# Designing a nanobody against the IS66 accessory protein TnpB

The target is the IS66 family insertion sequence element accessory protein TnpB from Bacillota, possibly a single domain of it.

Target sequence: MLGDVSKAEHIYIAVGYTDMRKQIDGLAALVQTNFNLDPFSNSLFLFCGRNTRMMKALYWEGDGFVLLYKRLENGRFKWPRDEQEAREITWY

Starting nanobody, numbered sequentially: QVKLQQSGGGLVQPGGSLRLSCAASESVFSIATLGWYRQAPGNQRELVATISRKGNTNYADSVKGRFTISRDNAKNTVYLQMNNLEPGDTAVYYCNLRYVSSSSSIENYWGQGTQVTVSS

Modelled complex:
């Protein structure tokens, strides 16, 4: 019932930090406009907040978007931050 | 306001072929993701195929190898070539146009629907 993100054909990580006030529409616009990628593809897009304690994952399931949100109460995400871009990664 | 005009359905025997067309009234076609969905009576509308603005395609498992989606940006038209049709392909087929607008709004438009009937 909830999205099975392991079925994504591609995983992209948004390098740098993203304004975590953005929701589905705003993150989809980032994907389309800033990264020149298709937000309606079978792809998982990962974003991290400036404080490195929050991340979001945007996934299109063919009938709708799933937005996953994780907030660390301890520690910080380790996140690439050299420039604003999206990089493809693989499942391990 | 985007208007989608569909054509090309009908009655066909099993194993036959049909080509569906869907023409858009607006230039946003070139930045949009186009798709075909279908709905049989008593069922939910289900994805058949999509094609991104860059030409990347995705197909439902049930139609892989038999159906081909394509787009012609010069004519603002998306097509679905359906080969080796089966009775289970009987449905109303809808084209879909989806894009993110300049105001960061997801826009979603549907065609009027085209009946495809596969029967012996």

All structures and binding outcomes here are computed, not measured.

## Tyr99 to Ile and Val100 to Thr

Both changes lie in the binder's CDR3. The starting design has no reliable pose, so its contacts are unknown. The changed complex appears less stable, and its pose is also too uncertain to show why.

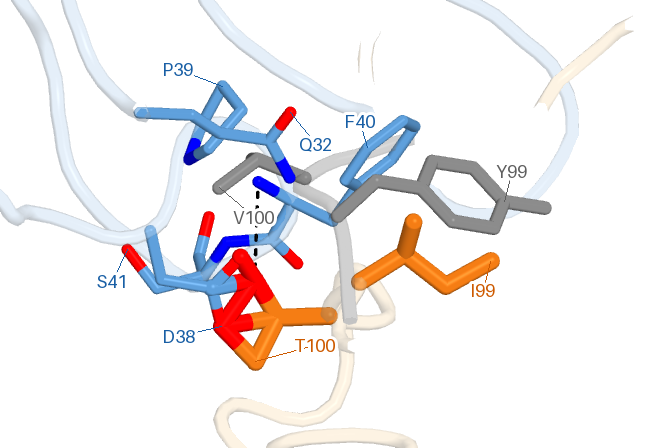
Tyr99 to Ile and Val100 to Thr near target Gln32, Asp38 and Phe40, with the old binder overlaid on the new pose (old side chains gray, new orange, target blue). Here and below, any dashes link polar atoms that lie close in one sampled model; the text follows the consensus of the predictions, so the two can differ.

## Arg53 to Ser and Ser104 to Gly

These changes remove a positive charge from CDR2 and make CDR3 more flexible. The binder is predicted to bind worse than the starting design, with no dependable pose to explain it.

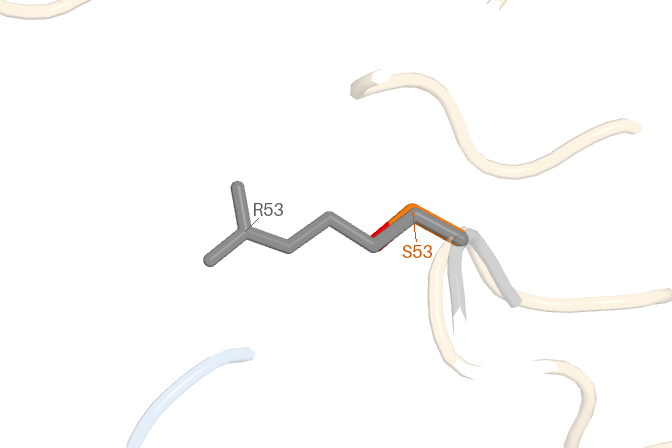
Arg53 to Ser, with the old binder overlaid on the new pose and no target residue close enough to draw.

## Thr33 to His, Ser52 to Lys and Val100 to His

Larger side chains enter CDR1, CDR2 and CDR3, respectively. Together they likely disfavor complex formation. The binder's placement remains unresolved.

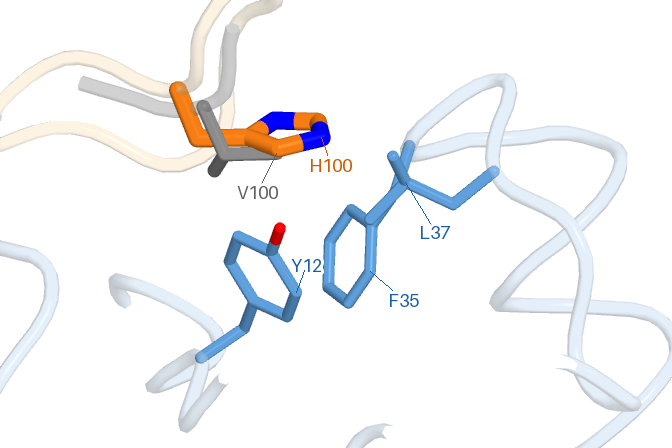
Val100 to His near target Tyr12, Phe35 and Leu37, with the old binder overlaid on the new pose.

## Val100 to Phe

An aromatic ring replaces a small branched side chain in CDR3. This makes for a worse predicted binder, again without trustworthy contacts.

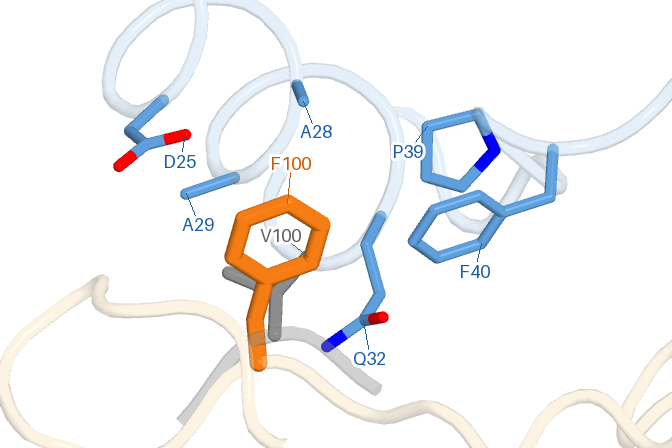
Val100 to Phe near target Ala28, Gln32 and Phe40.

## Lys54 to Gln and Ile106 to Asn

CDR2 gives up a charge and CDR3 a hydrophobic side chain. The complex appears less stable than the starting one. With neither pose settled, the cause is unclear.

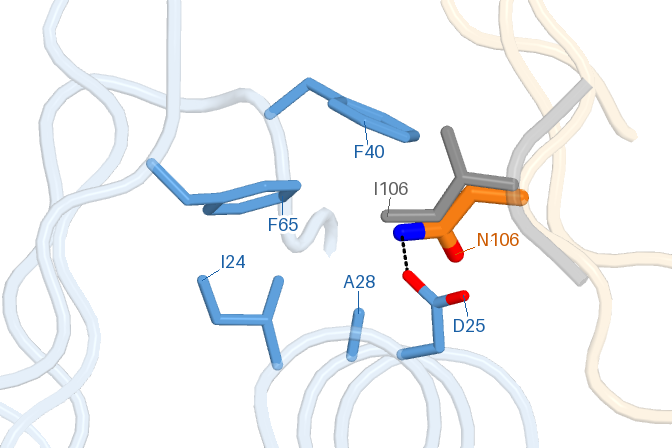
Ile106 to Asn near target Asp25, Phe40 and Phe65.

## Ser104 to Pro

This change replaces a small polar CDR3 residue with a ring that restricts the backbone. The binder is predicted to bind better, and this becomes the best design so far.

A credible pose emerges, with Pro104 resting against the target's helical residues Asp25 and Ala29. Proline may hold the loop in a shape that suits this helix.

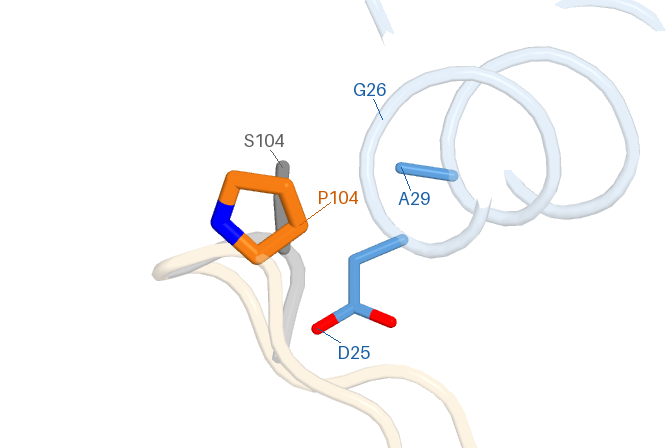
Ser104 to Pro near target Asp25, Gly26 and Ala29.

## Val100 to Phe, with Pro104 present

The binder's Val100 contacts target Ala28, Ala29, Gln32 and Phe40, and its backbone hydrogen-bonds to Gln32. Phenylalanine here likely disfavors complex formation strongly.

The pose becomes uncertain, perhaps because the ring does not fit this arrangement of the loops.

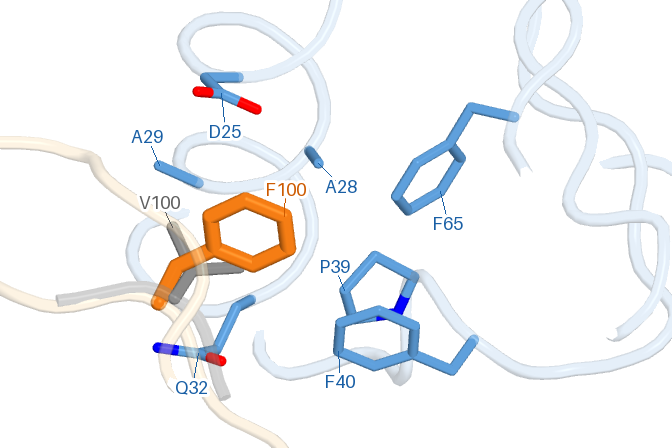
Val100 to Phe near target Ala28, Ala29 and Phe40.

## Arg98 to Tyr, Tyr99 to Glu and Ile106 to Val

In CDR3, Arg98 lies against target Phe40 and Trp60, Tyr99 grazes Gln32 and Phe40, and Ile106 meets Asp25, Phe40 and Phe65. Changing all three makes for a much worse predicted binder than the Pro104 design.

No reliable pose remains. Disturbed packing around the target's aromatic residues is one possible cause.

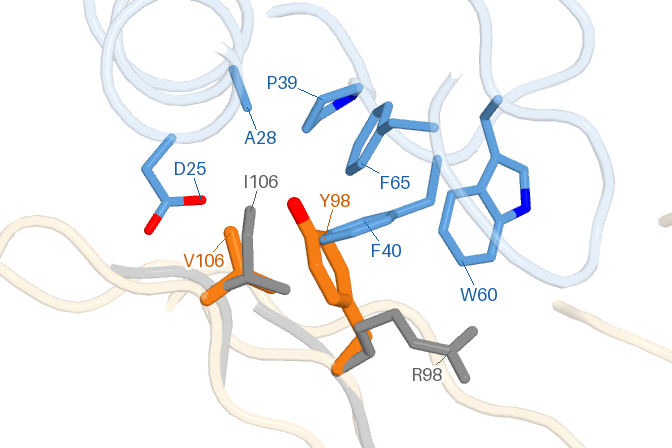
Arg98 to Tyr and Ile106 to Val, overlaid on the earlier pose, near target Phe40, Trp60 and Phe65.

## Lys54 to Ser and Val100 to Phe

The binder's Lys54 touches target Asn36 and hydrogen-bonds to its backbone, while Val100 sits between the target's helix and Phe40. With both changed, the complex appears less stable than the best design so far.

The pose is unresolved, although the setback is smaller than with Phe100 alone.

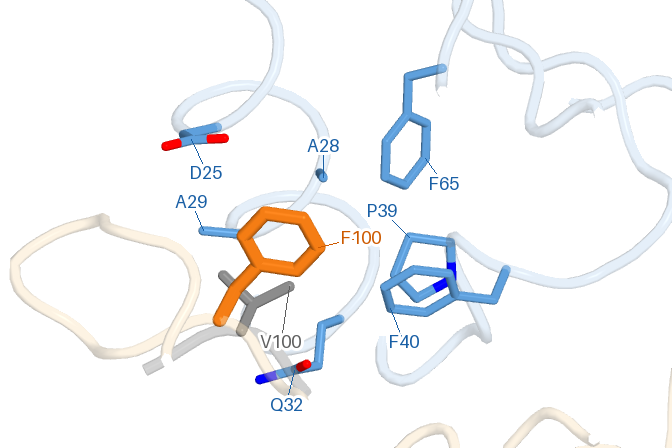
Val100 to Phe near target Gln32, Pro39 and Phe40.

## Thr33 to Asn

In CDR1, Thr33 hydrogen-bonds to target Asp38 and touches Phe40. With asparagine in its place, the binder is expected to bind worse.

Asn33 keeps both interactions, so the contacts do not explain the decline.

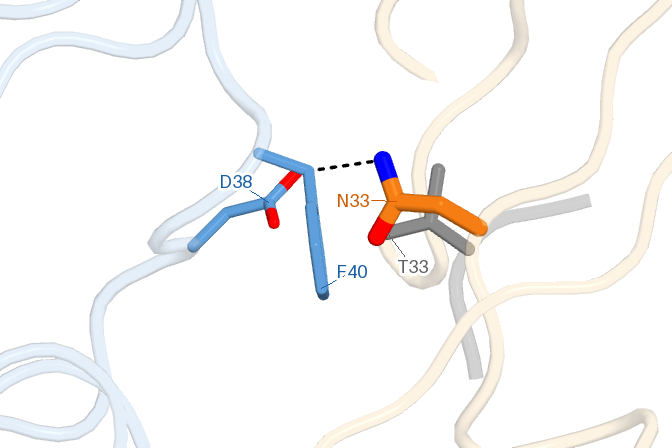
Thr33 to Asn near target Asp38 and Phe40.

## Arg98 to Tyr, Tyr99 to Arg and Val100 to Leu

These neighboring CDR3 residues all touch target Phe40, though Tyr99 does so only lightly. The combination likely disfavors complex formation by a wide margin.

The pose is no longer dependable, and no single change can be blamed.

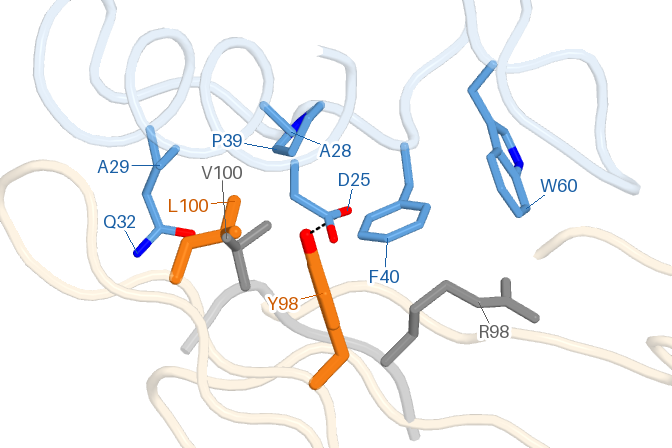
Arg98 to Tyr and Val100 to Leu near target Gln32, Phe40 and Trp60.

## Lys54 to Arg and Val100 to Ile

Both changes preserve chemical character, one at the binder's contact with target Asn36 and the other against Ala28, Ala29, Gln32 and Phe40. They make for a much worse predicted binder.

The placement becomes doubtful, suggesting that shape matters here as well as charge and hydrophobicity.

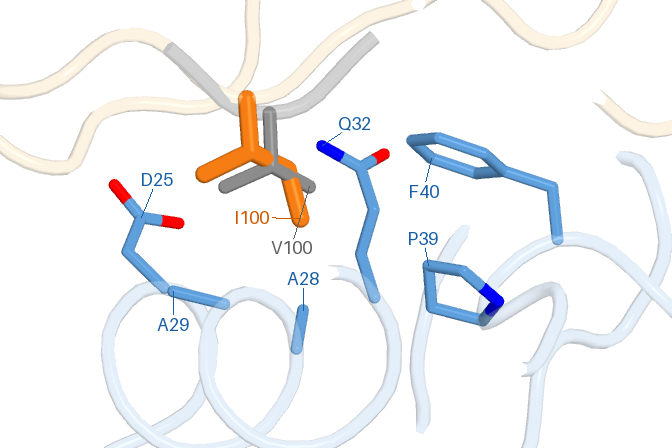
Val100 to Ile near target Ala28, Ala29 and Phe40.

## Val100 to Tyr and Ser105 to Tyr

The binder's Val100 nestles against the target's helix, while Ser105 only brushes target Asp25. With two tyrosines, the complex appears far less stable.

No convincing pose is found, possibly because the rings crowd the helix. The Pro104 design remains the best so far.

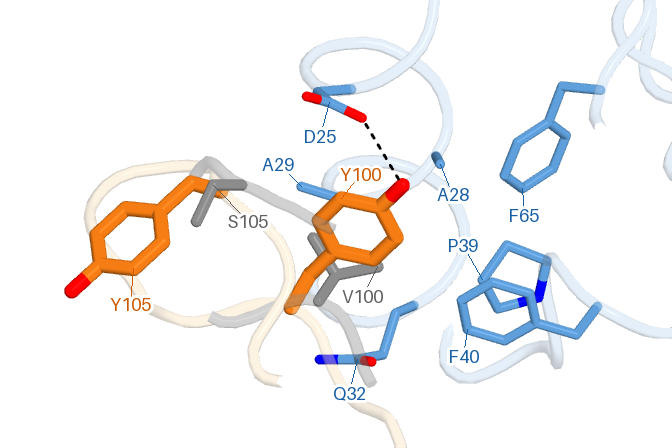
Val100 to Tyr and Ser105 to Tyr near target Asp25, Ala29 and Phe40.

## Thr33 to Asn, Lys54 to Ser and Val100 to Phe

The binder's Thr33 contacts target Asp38 and Phe40, Lys54 contacts Asn36, and Val100 lies between the helix and Phe40. With all three changed, the binder is predicted to bind better, and this becomes the best design so far.

The pose shifts. Phe100 keeps the backbone hydrogen bond to target Gln32 and spreads across Asp25, Ala28, Ala29, Pro39, Phe40 and Phe65, a largely hydrophobic patch suited to a ring. Asn33 still touches target Phe40 but releases Asp38, which now hydrogen-bonds with the binder's Ser52, Ser54 and Arg53 backbone. The binder's Arg98 leaves target Trp60, and Arg53 loses its bond to the Gln32 backbone.

Asn33 alone, Phe100 alone and Ser54 with Phe100 all fare worse, so the gain seems to depend on the combination. The shift may make room for the ring while bringing hydrogen-bond donors to the target's carboxylate.

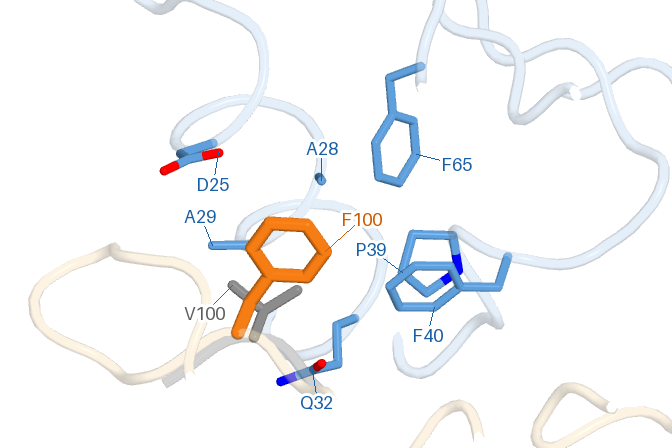
Val100 to Phe near target Ala28, Pro39, Phe40 and Phe65.

## Asn33 to Thr, Ser54 to Asn and Phe100 to Ala

The binder's Asn33 touches target Phe40, Ser54 bonds to Asp38, and Phe100 covers the hydrophobic patch. Replacing them likely disfavors complex formation relative to the best design so far.

The pose moves again. Thr33 regains its hydrogen bond to target Asp38, but Ser52 loses its own and Asn54 finds no lasting partner. Ala100 reaches only target Ala28 and Gln32. Reduced packing and weaker CDR2 bonding probably outweigh gains elsewhere, such as the binder's Arg98 returning to target Trp60.

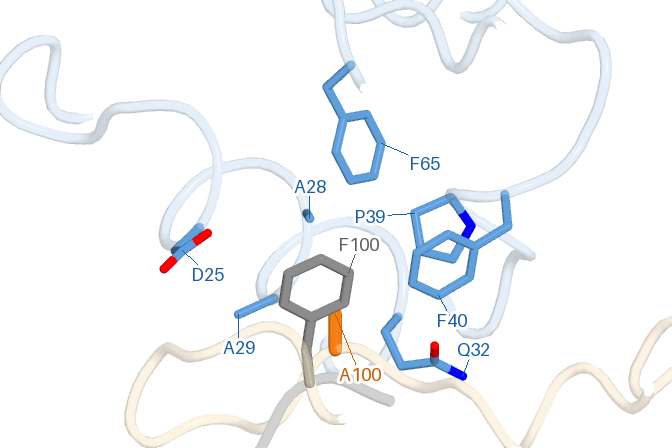
Phe100 to Ala near target Ala28, Gln32 and Phe40.

## Ser102 to Asp and Asn108 to Ser

Neither CDR3 residue touches the target consistently. Changing them in the Asn33, Ser54 and Phe100 design makes for a better predicted binder, and both changes are carried forward.

The new residues also lack steady contacts, so any effect is probably indirect, perhaps through loop shape or charge.

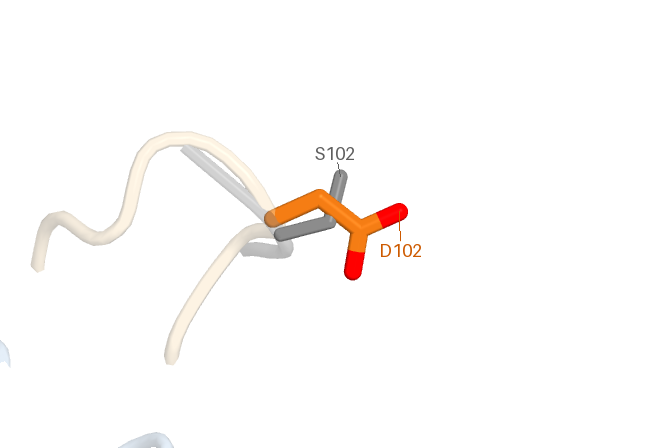
Ser102 to Asp, with no target residue close enough to draw.

## Arg53 to Leu and Asn58 to Thr

In CDR2, Arg53 hydrogen-bonds to target Asn36 and, through its backbone, to Asp38. Asn58 touches target Gly62. With both changed, the complex appears far less stable than the best design so far.

Thr58 still meets Gly62, whereas Leu53 touches Asp38 without either hydrogen bond. Elsewhere, the binder's Ile31, Asn56 and Pro104 lose contact with target Gln32, Asn42 and Gly26, respectively. Leucine probably suits this polar loop poorly, though it is not tested alone.

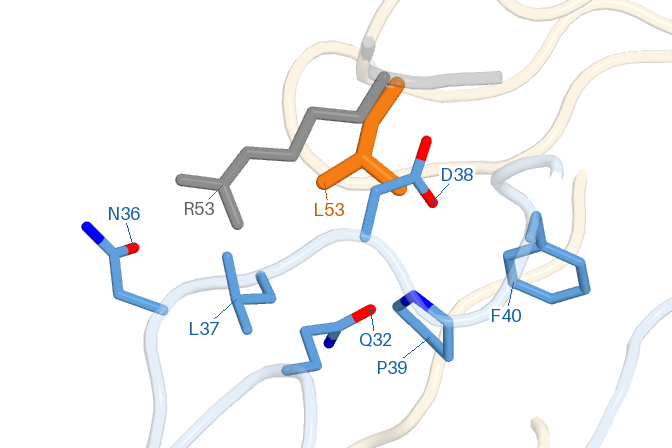
Arg53 to Leu near target Asn36, Asp38 and Phe40.

## The best design overall

The best design carries Thr33 to Asn, Lys54 to Ser, Val100 to Phe, Ser102 to Asp, Ser104 to Pro and Asn108 to Ser. It is predicted to bind far better than the start, with moderate confidence in its interface.

Its sequence: QVKLQQSGGGLVQPGGSLRLSCAASESVFSIANLGWYRQAPGNQRELVATISRSGNTNYADSVKGRFTISRDNAKNTVYLQMNNLEPGDTAVYYCNLRYFSDSPSIESYWGQGTQVTVSS

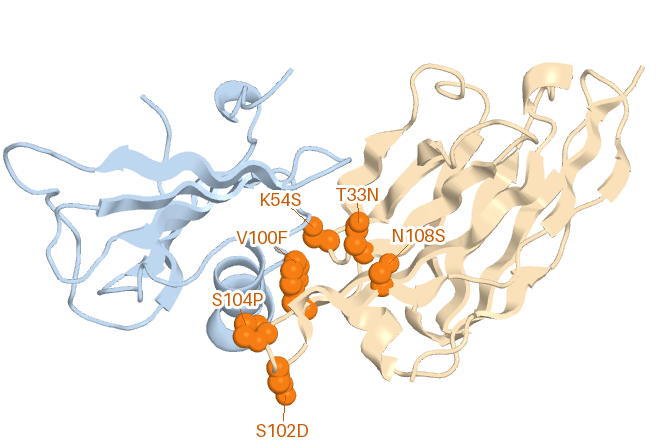
The whole complex, with the target pale blue, the binder pale orange and side chains that differ from the start as orange spheres.

## What this target wants from a binder

The predictions favor a CDR3 that fits the target's helix and the neighboring hydrophobic patch. That means proline at binder position 104, against target Gly26 and Ala29, with Ile106 meeting Asp25. Phenylalanine at 100 reaches target Pro39, Phe40 and Phe65, but is favored only when accompanied by Asn33 and Ser54.

At the target's loop, they favor hydrogen-bond donors in CDR2: small hydroxyl side chains at 52 and 54 for target Asp38, arginine at 53 for Asn36, and asparagine at 56 for the Phe40 backbone. Binder Asp102 and Ser108 are favored as a pair, without steady contacts.

The predictions argue against enlarging binder position 100 in isolation, and against combinations that strip the ring from 100, put leucine at 53 or rework 98 and 99. They favor treating positions 33, 54 and 100 as a set.